Interviewer: The target is the phage XkdN-like protein, with this sequence: MEDKYMSIKATVNPAAETTETTETTKEEQIADARENETALLDGLLAAADFKTSEECIKNVVISRNGKDLFSFHIHPLSEEDYNSCRKKFTKFVKSKVQGGIRVPEEVNAVNYRAELIFRATTPEDQVKVWCNKALWKKLDLVTGYEAVNALLMAGEKEAVLSLIDQISGYELSEEDVAKN

The starting minibinder is: DLRRRLRRLLRELGGREPPIPDNPEEFRRLRLIASQAGNPTEEQRRILREIFDVIDEMEAEWERRQRRRRR

Modelled complex:
């Protein structure tokens, strides 16, 4: 079955190719093997380039009551980005039960999640949207993540974070999974 | 002197002192660096507000210089 979906992970195309059968020469077998190696290399190189390509940048539009209010562009986050954001908003305390070794006590999830959105925003839009000078003066802000918390409702933050996770390769959308 | 005041404020904030900005790209970069503070204390917030105010004044001064040079 050769159904083409947006998510192409599992589709195998064995029968669409050819019904003709010919004897292959040694030279043709070597050429086929070489073509397969080239195709594999192309795929490996594409994967290496994908996370920095402009095709991974998505536009997010915030709309309320049928009206578009503002938009910003997001890019994929690396594992290092997620860890860095979490660490920034994780408090560590010493535990007497564990001999004074520092253990994580609390993650400020509201700020951690806002920081993820800020970090995933392209640098140009970080300045224009989250670090907007007039906005900061009106709301008494001094950081990017505070602006995210000030402008996005909880459901909007969840939706944006889901998109960030999706473009970062952590999960497929529920719609994509249901279609497959 | 705006540059001296900015250097003092950056020192008070702590950490590595970035170069003093001298053009629009450098002003923008310093704003972005400073905007990445996590969990600033009330004292750090006060210092950050002053830093952003000084950068605003430096930008205005730069723009005035550019208008004079365009004559």
């Amino acid at each position: 079955m050769e159904d083409k979906y947006m998510s192409i992970k599992a589709t195998v195309n064995p029968a669409a190719e050819t019904t003709e059968t010919t004897e292959t020469t040694k030279e043709e077998q070597i050429a086929d093997a070489r073509e397969n190696e080239t195709a594999l290399l192309d795929g490996l190189l594409a994967a290496a380039d994908f996370k920095t390509s402009e095709e991974c940048i998505k536009n997010v539009v915030i709309s309320r009551n049928g009206k578009d209010l503002f938009s910003f562009h997001i890019h994929p986050l690396s594992e290092e980005d997620y860890n860095s954001c979490r660490k920034k908003f994780t408090k560590f305390v010493k535990s007497k039960v564990q001999g004074g070794i520092r253990v994580p006590e609390e993650v400020n999830a509201v700020n951690y999640r806002a920081e993820l959105i800020f970090r995933a925003t392209t640098p140009e839009d970080q300045v224009k949207v989250w670090c907007n000078k007039a906005l900061w003066k009106k709301l008494d802000l001094v950081t990017g993540y505070e602006a995210v918390n000030a402008l996005l409702m909880a459901g909007e933050k969840e939706a944006v974070l889901s998109l960030i996770d999706q473009i970062s390769g952590y999960e497929l959308s529920e719609e994509d999974v249901a279609k497959n | 002197d705006l540059r001296r005041r900015l250097r003092r404020l950056l020192r008070e904030l702590g950490g590595r002192e970035p170069p003093i900005p001298d053009n629009p790209e450098e002003f923008r970069r310093l704003r972005l660096i400073a905007s990445q503070a996590g969990n600033p204390t009330e004292e750090q917030r006060r210092i950050l507000r002053e830093i952003f105010d000084v950068i605003d004044e430096m930008e205005a001064e730069w723009e005035r210089r550019q208008r004079r040079r365009r004559r």

Designer: Every structure and binding effect here is a computed estimate, presumably reasonable but never measured.

Interviewer: Does p.Pro40Phe make the binder stick better to the target?

Designer: No, predicted binding is far worse. Pro40, in a binder loop, rests against the target's Thr143, and with phenylalanine no reliable complex emerges. Proline's compact, rigid ring may shape the loop in a way a bulky aromatic cannot. The starting design remains the template.

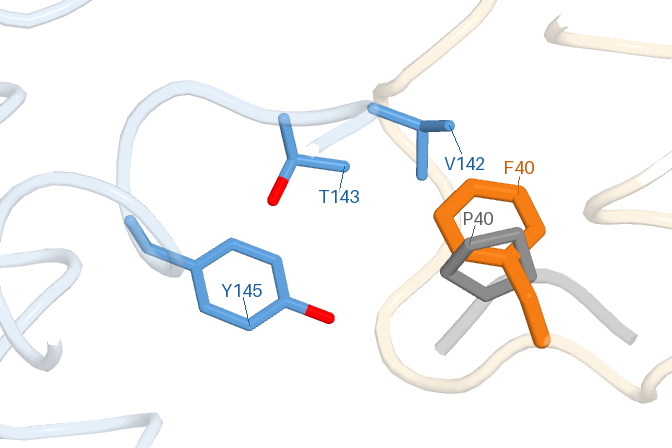
The change p.Pro40Phe near target Val142, Thr143 and Tyr145, with the old side chain gray, the new one orange and the target blue. Each close-up shows one of several predicted models, with close polar atoms joined by dashes; the text counts only contacts that most of the models share.

Interviewer: Does combining p.Ser35Gly, p.Ala37Met, p.Gly38Ala and p.Gln66His help or hurt?

Designer: It is predicted to help, and becomes the template. In the binder's second helix, Gly35 gives up serine's packing on target Trp136 but keeps the backbone hydrogen bond to Gly144. In the following loop, Ala38 adds a methyl against target Lys88 and Phe89, which glycine only grazed. Met37 stays peripheral, and position 66, in the third helix, makes no lasting contact. No single change can claim the gain.

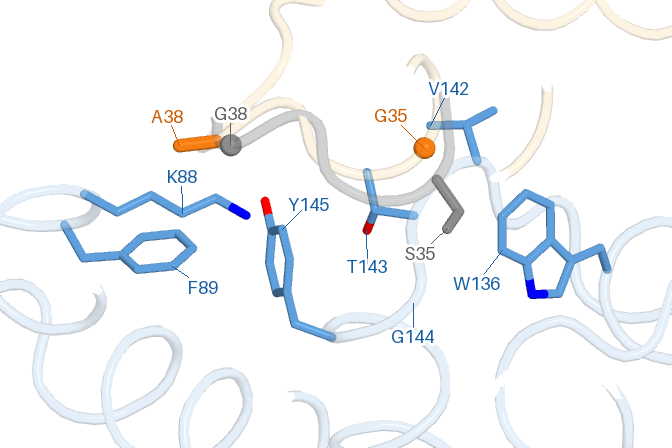
The changes p.Ser35Gly and p.Gly38Ala near target Lys88, Phe89, Trp136 and Gly144.

Interviewer: Is the p.Leu32Met variant worse at binding than the template?

Designer: No, it is predicted to be better. From the second helix, leucine only brushes target Phe118, Gln126 and Cys131, whereas methionine packs against them. Its longer, flexible chain probably reaches further into this patch. Met32 is carried forward.

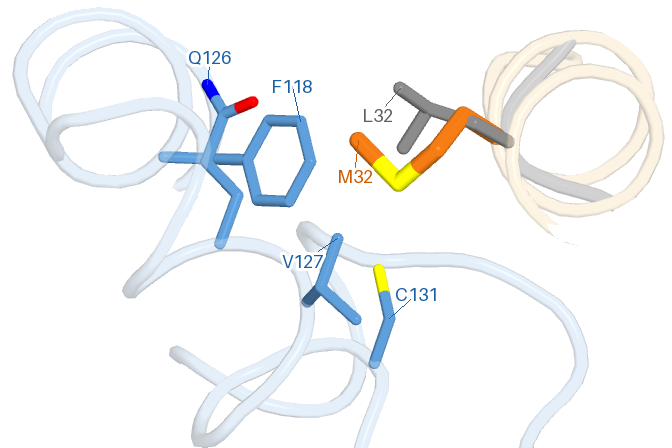
The change p.Leu32Met near target Phe118, Gln126, Val127 and Cys131.

Interviewer: Do p.Gly35Leu, p.Met37Ala and p.Arg45Phe together strengthen binding?

Designer: No, predicted binding is far worse, with no trustworthy placement, so the template stands. Arg45, in the third helix, normally packs on target Val142, hydrogen-bonds to the Asp140 backbone and forms a salt bridge with Glu146. Phenylalanine cannot supply those polar links. Leucine might also crowd the backbone contact at 35, while Met37 has little contact to lose.

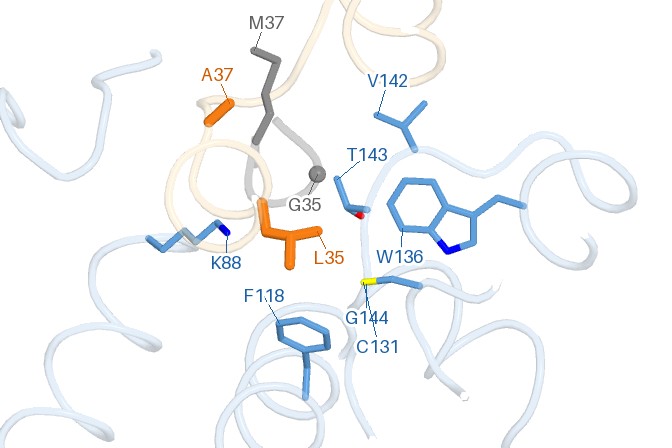
The changes p.Gly35Leu and p.Met37Ala near target Lys88, Trp136, Thr143 and Gly144.

Interviewer: Do p.Arg31His, p.Met37Leu, p.Leu48Met and p.Asp53Thr help or hurt as a set?

Designer: They hurt in the prediction and are dropped. His31, in the second helix, trades arginine's like-charge contact with target Lys133 for packing on Trp136. Leu37 stays peripheral. In the third helix, Met48 still meets target Val142, and Thr53 loses a faint contact with Lys137. Elsewhere, binder Met32 shifts from Cys131 toward Val127, and Gly35 loses its bond to Gly144, which may outweigh any relief from charge repulsion.

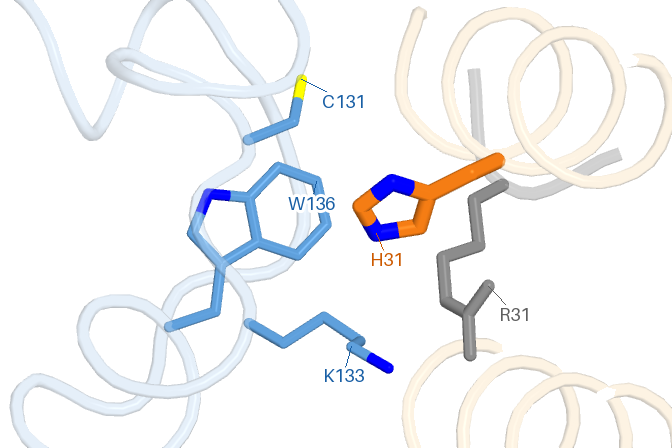
The change p.Arg31His near target Cys131, Lys133 and Trp136.

Interviewer: Is a variant with p.Gly35Ser, p.Ala38Phe, p.Asn39Ser and p.Phe52Met worse than the template?

Designer: Yes, far worse by prediction, with no dependable complex, so none is kept. Serine at 35 works in the starting design, so I suspect the others. Phenylalanine may overfill Ala38's place. The binder's loop residue Asn39 packs on target Phe89 and hydrogen-bonds with Asn111 and Tyr145, a span serine may not cover. Methionine removes the third-helix ring lying on target Trp136 and Val142.

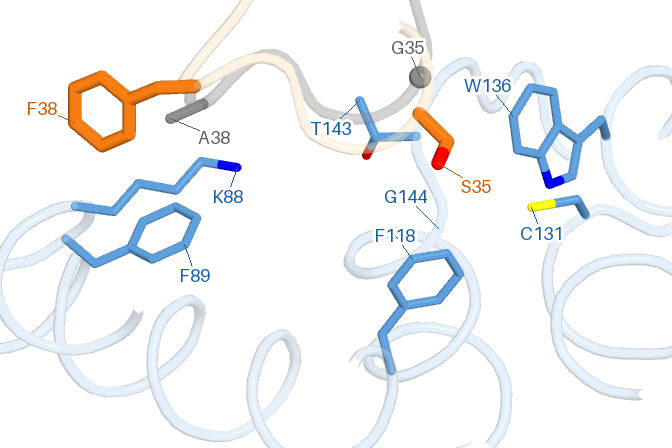
The changes p.Gly35Ser and p.Ala38Phe near target Lys88, Phe89, Trp136 and Gly144.

Interviewer: Do p.Gly35Tyr, p.Pro40Ile and p.Arg49Asn make it stick better?

Designer: No, predicted binding falls sharply, no convincing arrangement appears, and the template stays. Tyrosine adds bulk beside target Gly144, isoleucine replaces the loop's proline against Thr143, and neutral asparagine cannot keep the salt bridge from the third helix's Arg49 to target Asp140. Any of these could contribute.

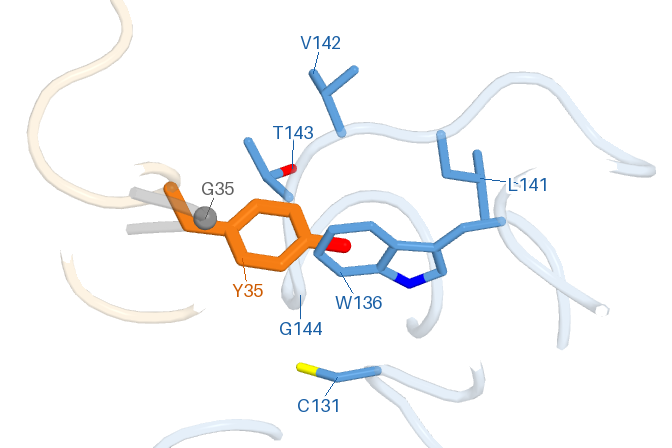
The change p.Gly35Tyr, laid onto the template's pose, near target Trp136, Thr143 and Gly144.

Interviewer: Do p.Met32Gln, p.Arg45Gln, p.Phe52Lys and p.Asp53Asn help or hurt?

Designer: They are predicted to hurt badly, leaving no reliable fit, and are discarded. Binder positions 32 and 52 turn polar against largely nonpolar surfaces, and Gln45 lacks the charge to pair with target Glu146. Lys52 might also repel target Lys137, which binder Asp53 only skims. These effects cannot be separated.

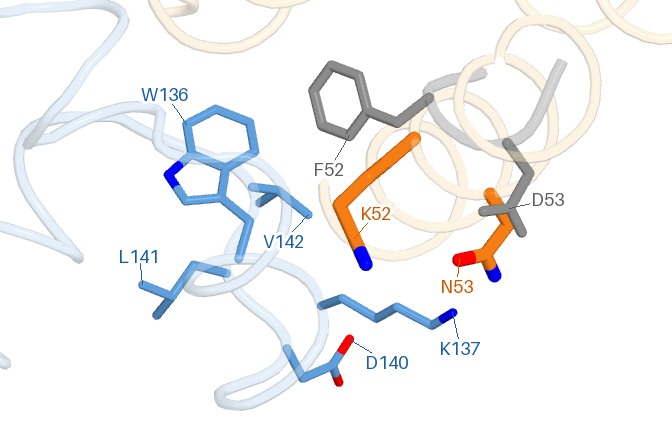
The changes p.Phe52Lys and p.Asp53Asn near target Trp136, Lys137, Asp140 and Val142.

Interviewer: Is the variant pairing p.Arg28Met with p.Phe52Tyr worse than the template?

Designer: No, it is modelled as better, and both are carried forward. Tyr52 keeps the aromatic packing on target Trp136 and Val142 and adds a hydrogen bond to the Val142 backbone. Met28, in the second helix, offers target Val127 a nonpolar partner in place of arginine, and binder Met32 now packs there too. Either change could explain the gain.

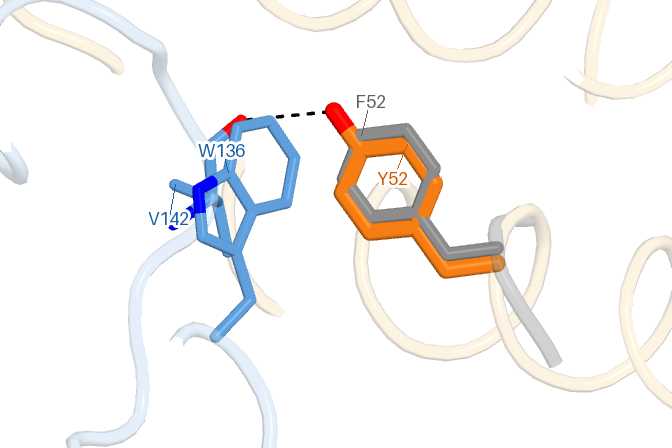
The change p.Phe52Tyr near target Trp136 and Val142.

Interviewer: Do p.Asp1Ser, p.Met28Val and p.Ala34Leu improve binding?

Designer: Yes, predicted binding improves, making this the template. Val28 still packs on target Val127, and Leu34, also in the second helix, newly grazes Val142. The binder's first residue has no stable contact either way. Such small contact differences do not clearly explain the result.

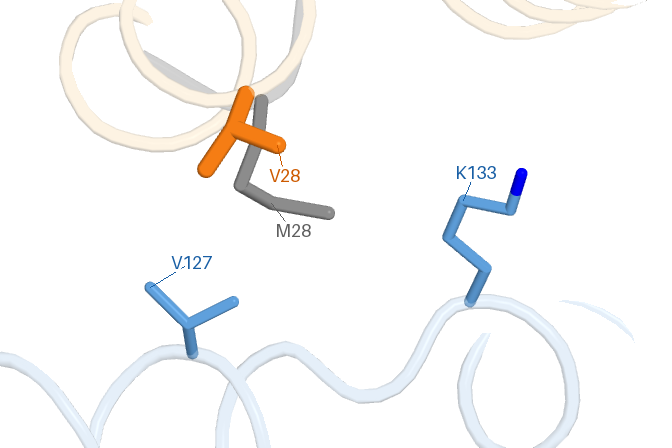
The change p.Met28Val near target Val127 and Lys133.

Interviewer: Does p.Glu42Pro help or hurt?

Designer: Neither, according to the prediction, so it is not adopted. Neither residue engages the target from this spot early in the third helix, where proline is often tolerated.

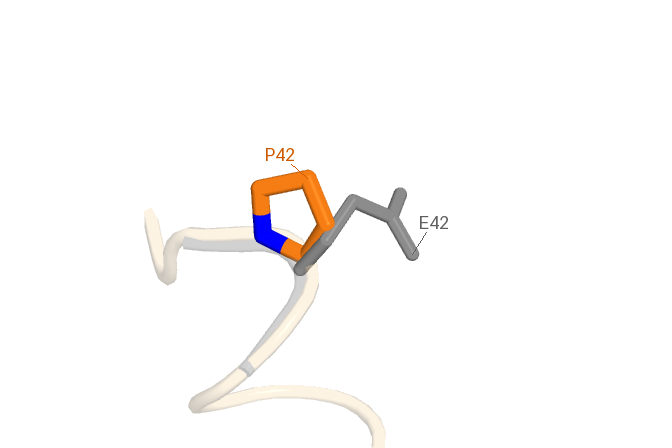
The change p.Glu42Pro, with no target residue close enough to draw.

Interviewer: Is the p.Ala38Glu variant worse than the template?

Designer: Yes, it is predicted to be worse, so alanine stays. Glutamate still packs on target Lys88 but forms no salt bridge with it, and the Phe89 contact disappears. A small nonpolar group seems to suit that aromatic neighbor better.

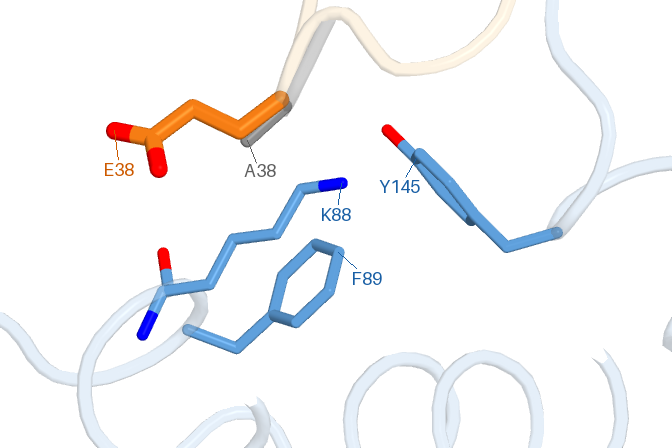
The change p.Ala38Glu near target Lys88, Phe89 and Tyr145.

Interviewer: Does p.Pro40Leu make the binder hold more tightly?

Designer: No, predicted binding weakens, and proline stays. Leucine only skims target Val142 and Thr143. Binder Gln36 gains packing on Phe118, but Asn39 loses its hold on target Phe89, Asn111 and Tyr145. This suggests that proline positions its neighbor.

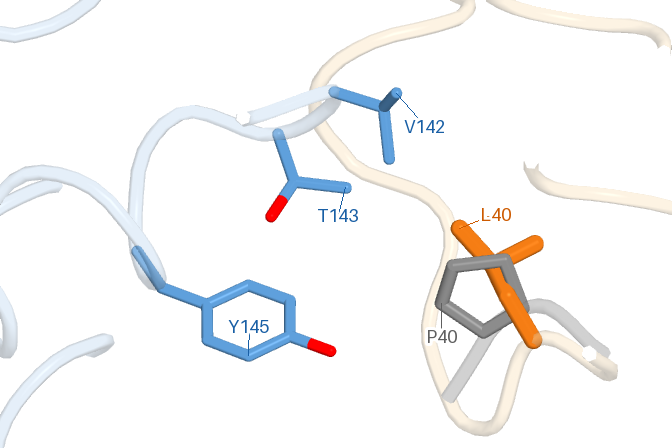
The change p.Pro40Leu near target Val142, Thr143 and Tyr145.

Interviewer: Does p.Ile33Gln help or hurt?

Designer: Neither, as modelled, and the template is unchanged. This second-helix position has no lasting target contact with either side chain, which probably explains the tolerance.

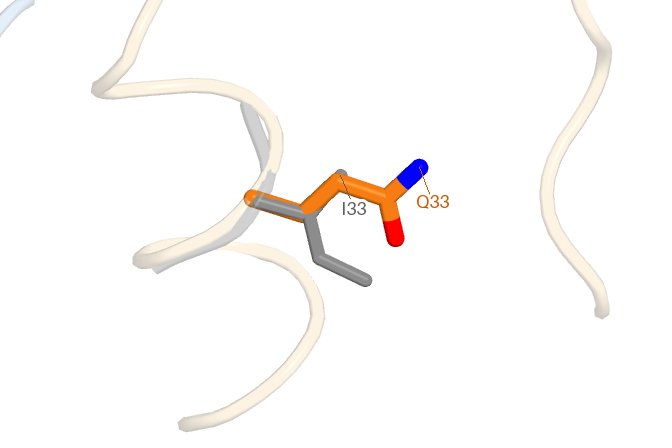
The change p.Ile33Gln, with no target residue close enough to draw.

Interviewer: Is a variant with p.Met32Leu, p.Leu34Ile and p.Arg45Glu worse than the template?

Designer: Yes, it is predicted to be far worse, with no credible complex, and is set aside. Leucine at 32 is less favorable but workable in earlier designs, and position 34 hardly meets the target. My main suspect is Glu45, which would put negative charge beside target Asp140 and Glu146, though it is not tested alone.

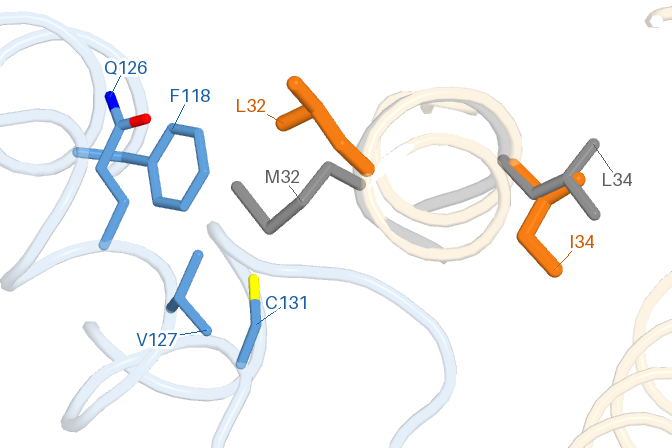
The changes p.Met32Leu and p.Leu34Ile, laid onto the template's pose, near target Phe118, Gln126, Val127 and Cys131.

Interviewer: Does p.Gly35Met make the binder stick better?

Designer: No, predicted binding is far worse, so glycine stays. Methionine keeps the backbone bond to target Gly144 and adds packing on Phe118, Cys131, Trp136 and Thr143, yet binder Asn39 loses its hydrogen bond to Asn111. The extra contact may really be crowding, consistent with the leucine and tyrosine variants here.

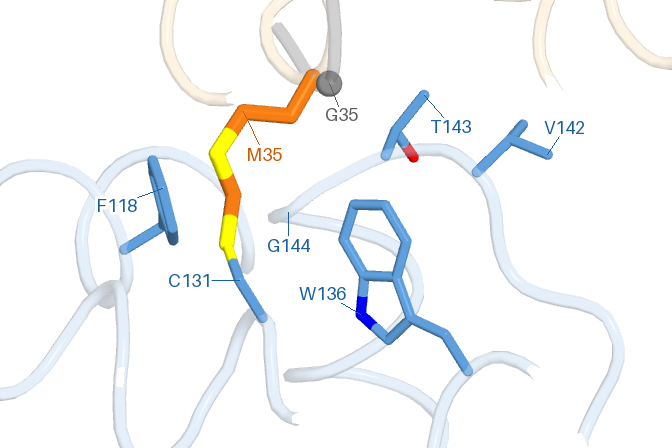
The change p.Gly35Met near target Phe118, Cys131, Trp136, Thr143 and Gly144.

Interviewer: Which design comes out best overall?

Designer: The template formed by adding p.Asp1Ser, p.Met28Val and p.Ala34Leu to the earlier gains. Its modelled interface is confident, and its predicted binding is far better than the start's: SLRRRLRRLLRELGGREPPIPDNPEEFVRLRMILGQMANPTEEQRRILREIYDVIDEMEAEWERRHRRRRR

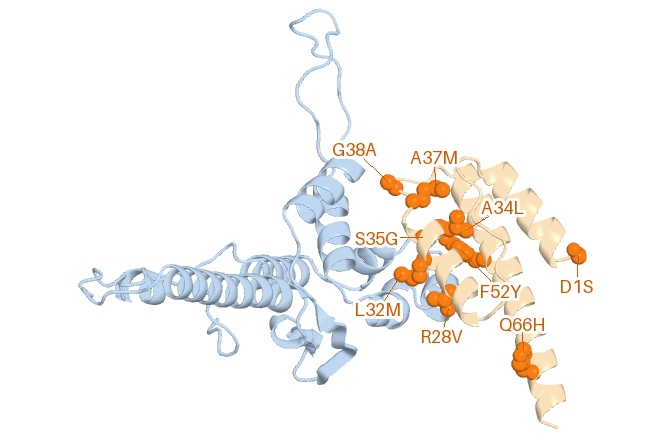
The whole final complex, with the target pale blue, the binder pale orange and side chains that differ from the start as orange spheres.

Interviewer: What does this target want from a binder?

Designer: The predictions favor a close fit around the target's loop from Asp140 to Thr143 and the adjoining Gly144. That means a tiny residue at binder position 35, Leu48 against Val142, and an aromatic at 52 against Trp136 and Val142, with tyrosine adding a hydrogen bond. In the binder's loop, they favor small Ala38 by target Lys88 and Phe89, hydrogen-bonding Asn39 and rigid Pro40. Methionine at 32 and a nonpolar residue at 28 suit the patch around target Val127.

Complementary charges complete the modelled interface: binder Arg45 and Arg49 pair with target Glu146 and Asp140, while binder Asp56 and Glu59 meet Lys133, with Asp56 also reaching Lys137. The predictions argue against bulk at 35, glutamate at 38 and replacing Pro40. Less certainly, since the evidence comes from combined changes, they discourage removing the arginines at 45 and 49 or the aromatic ring at 52.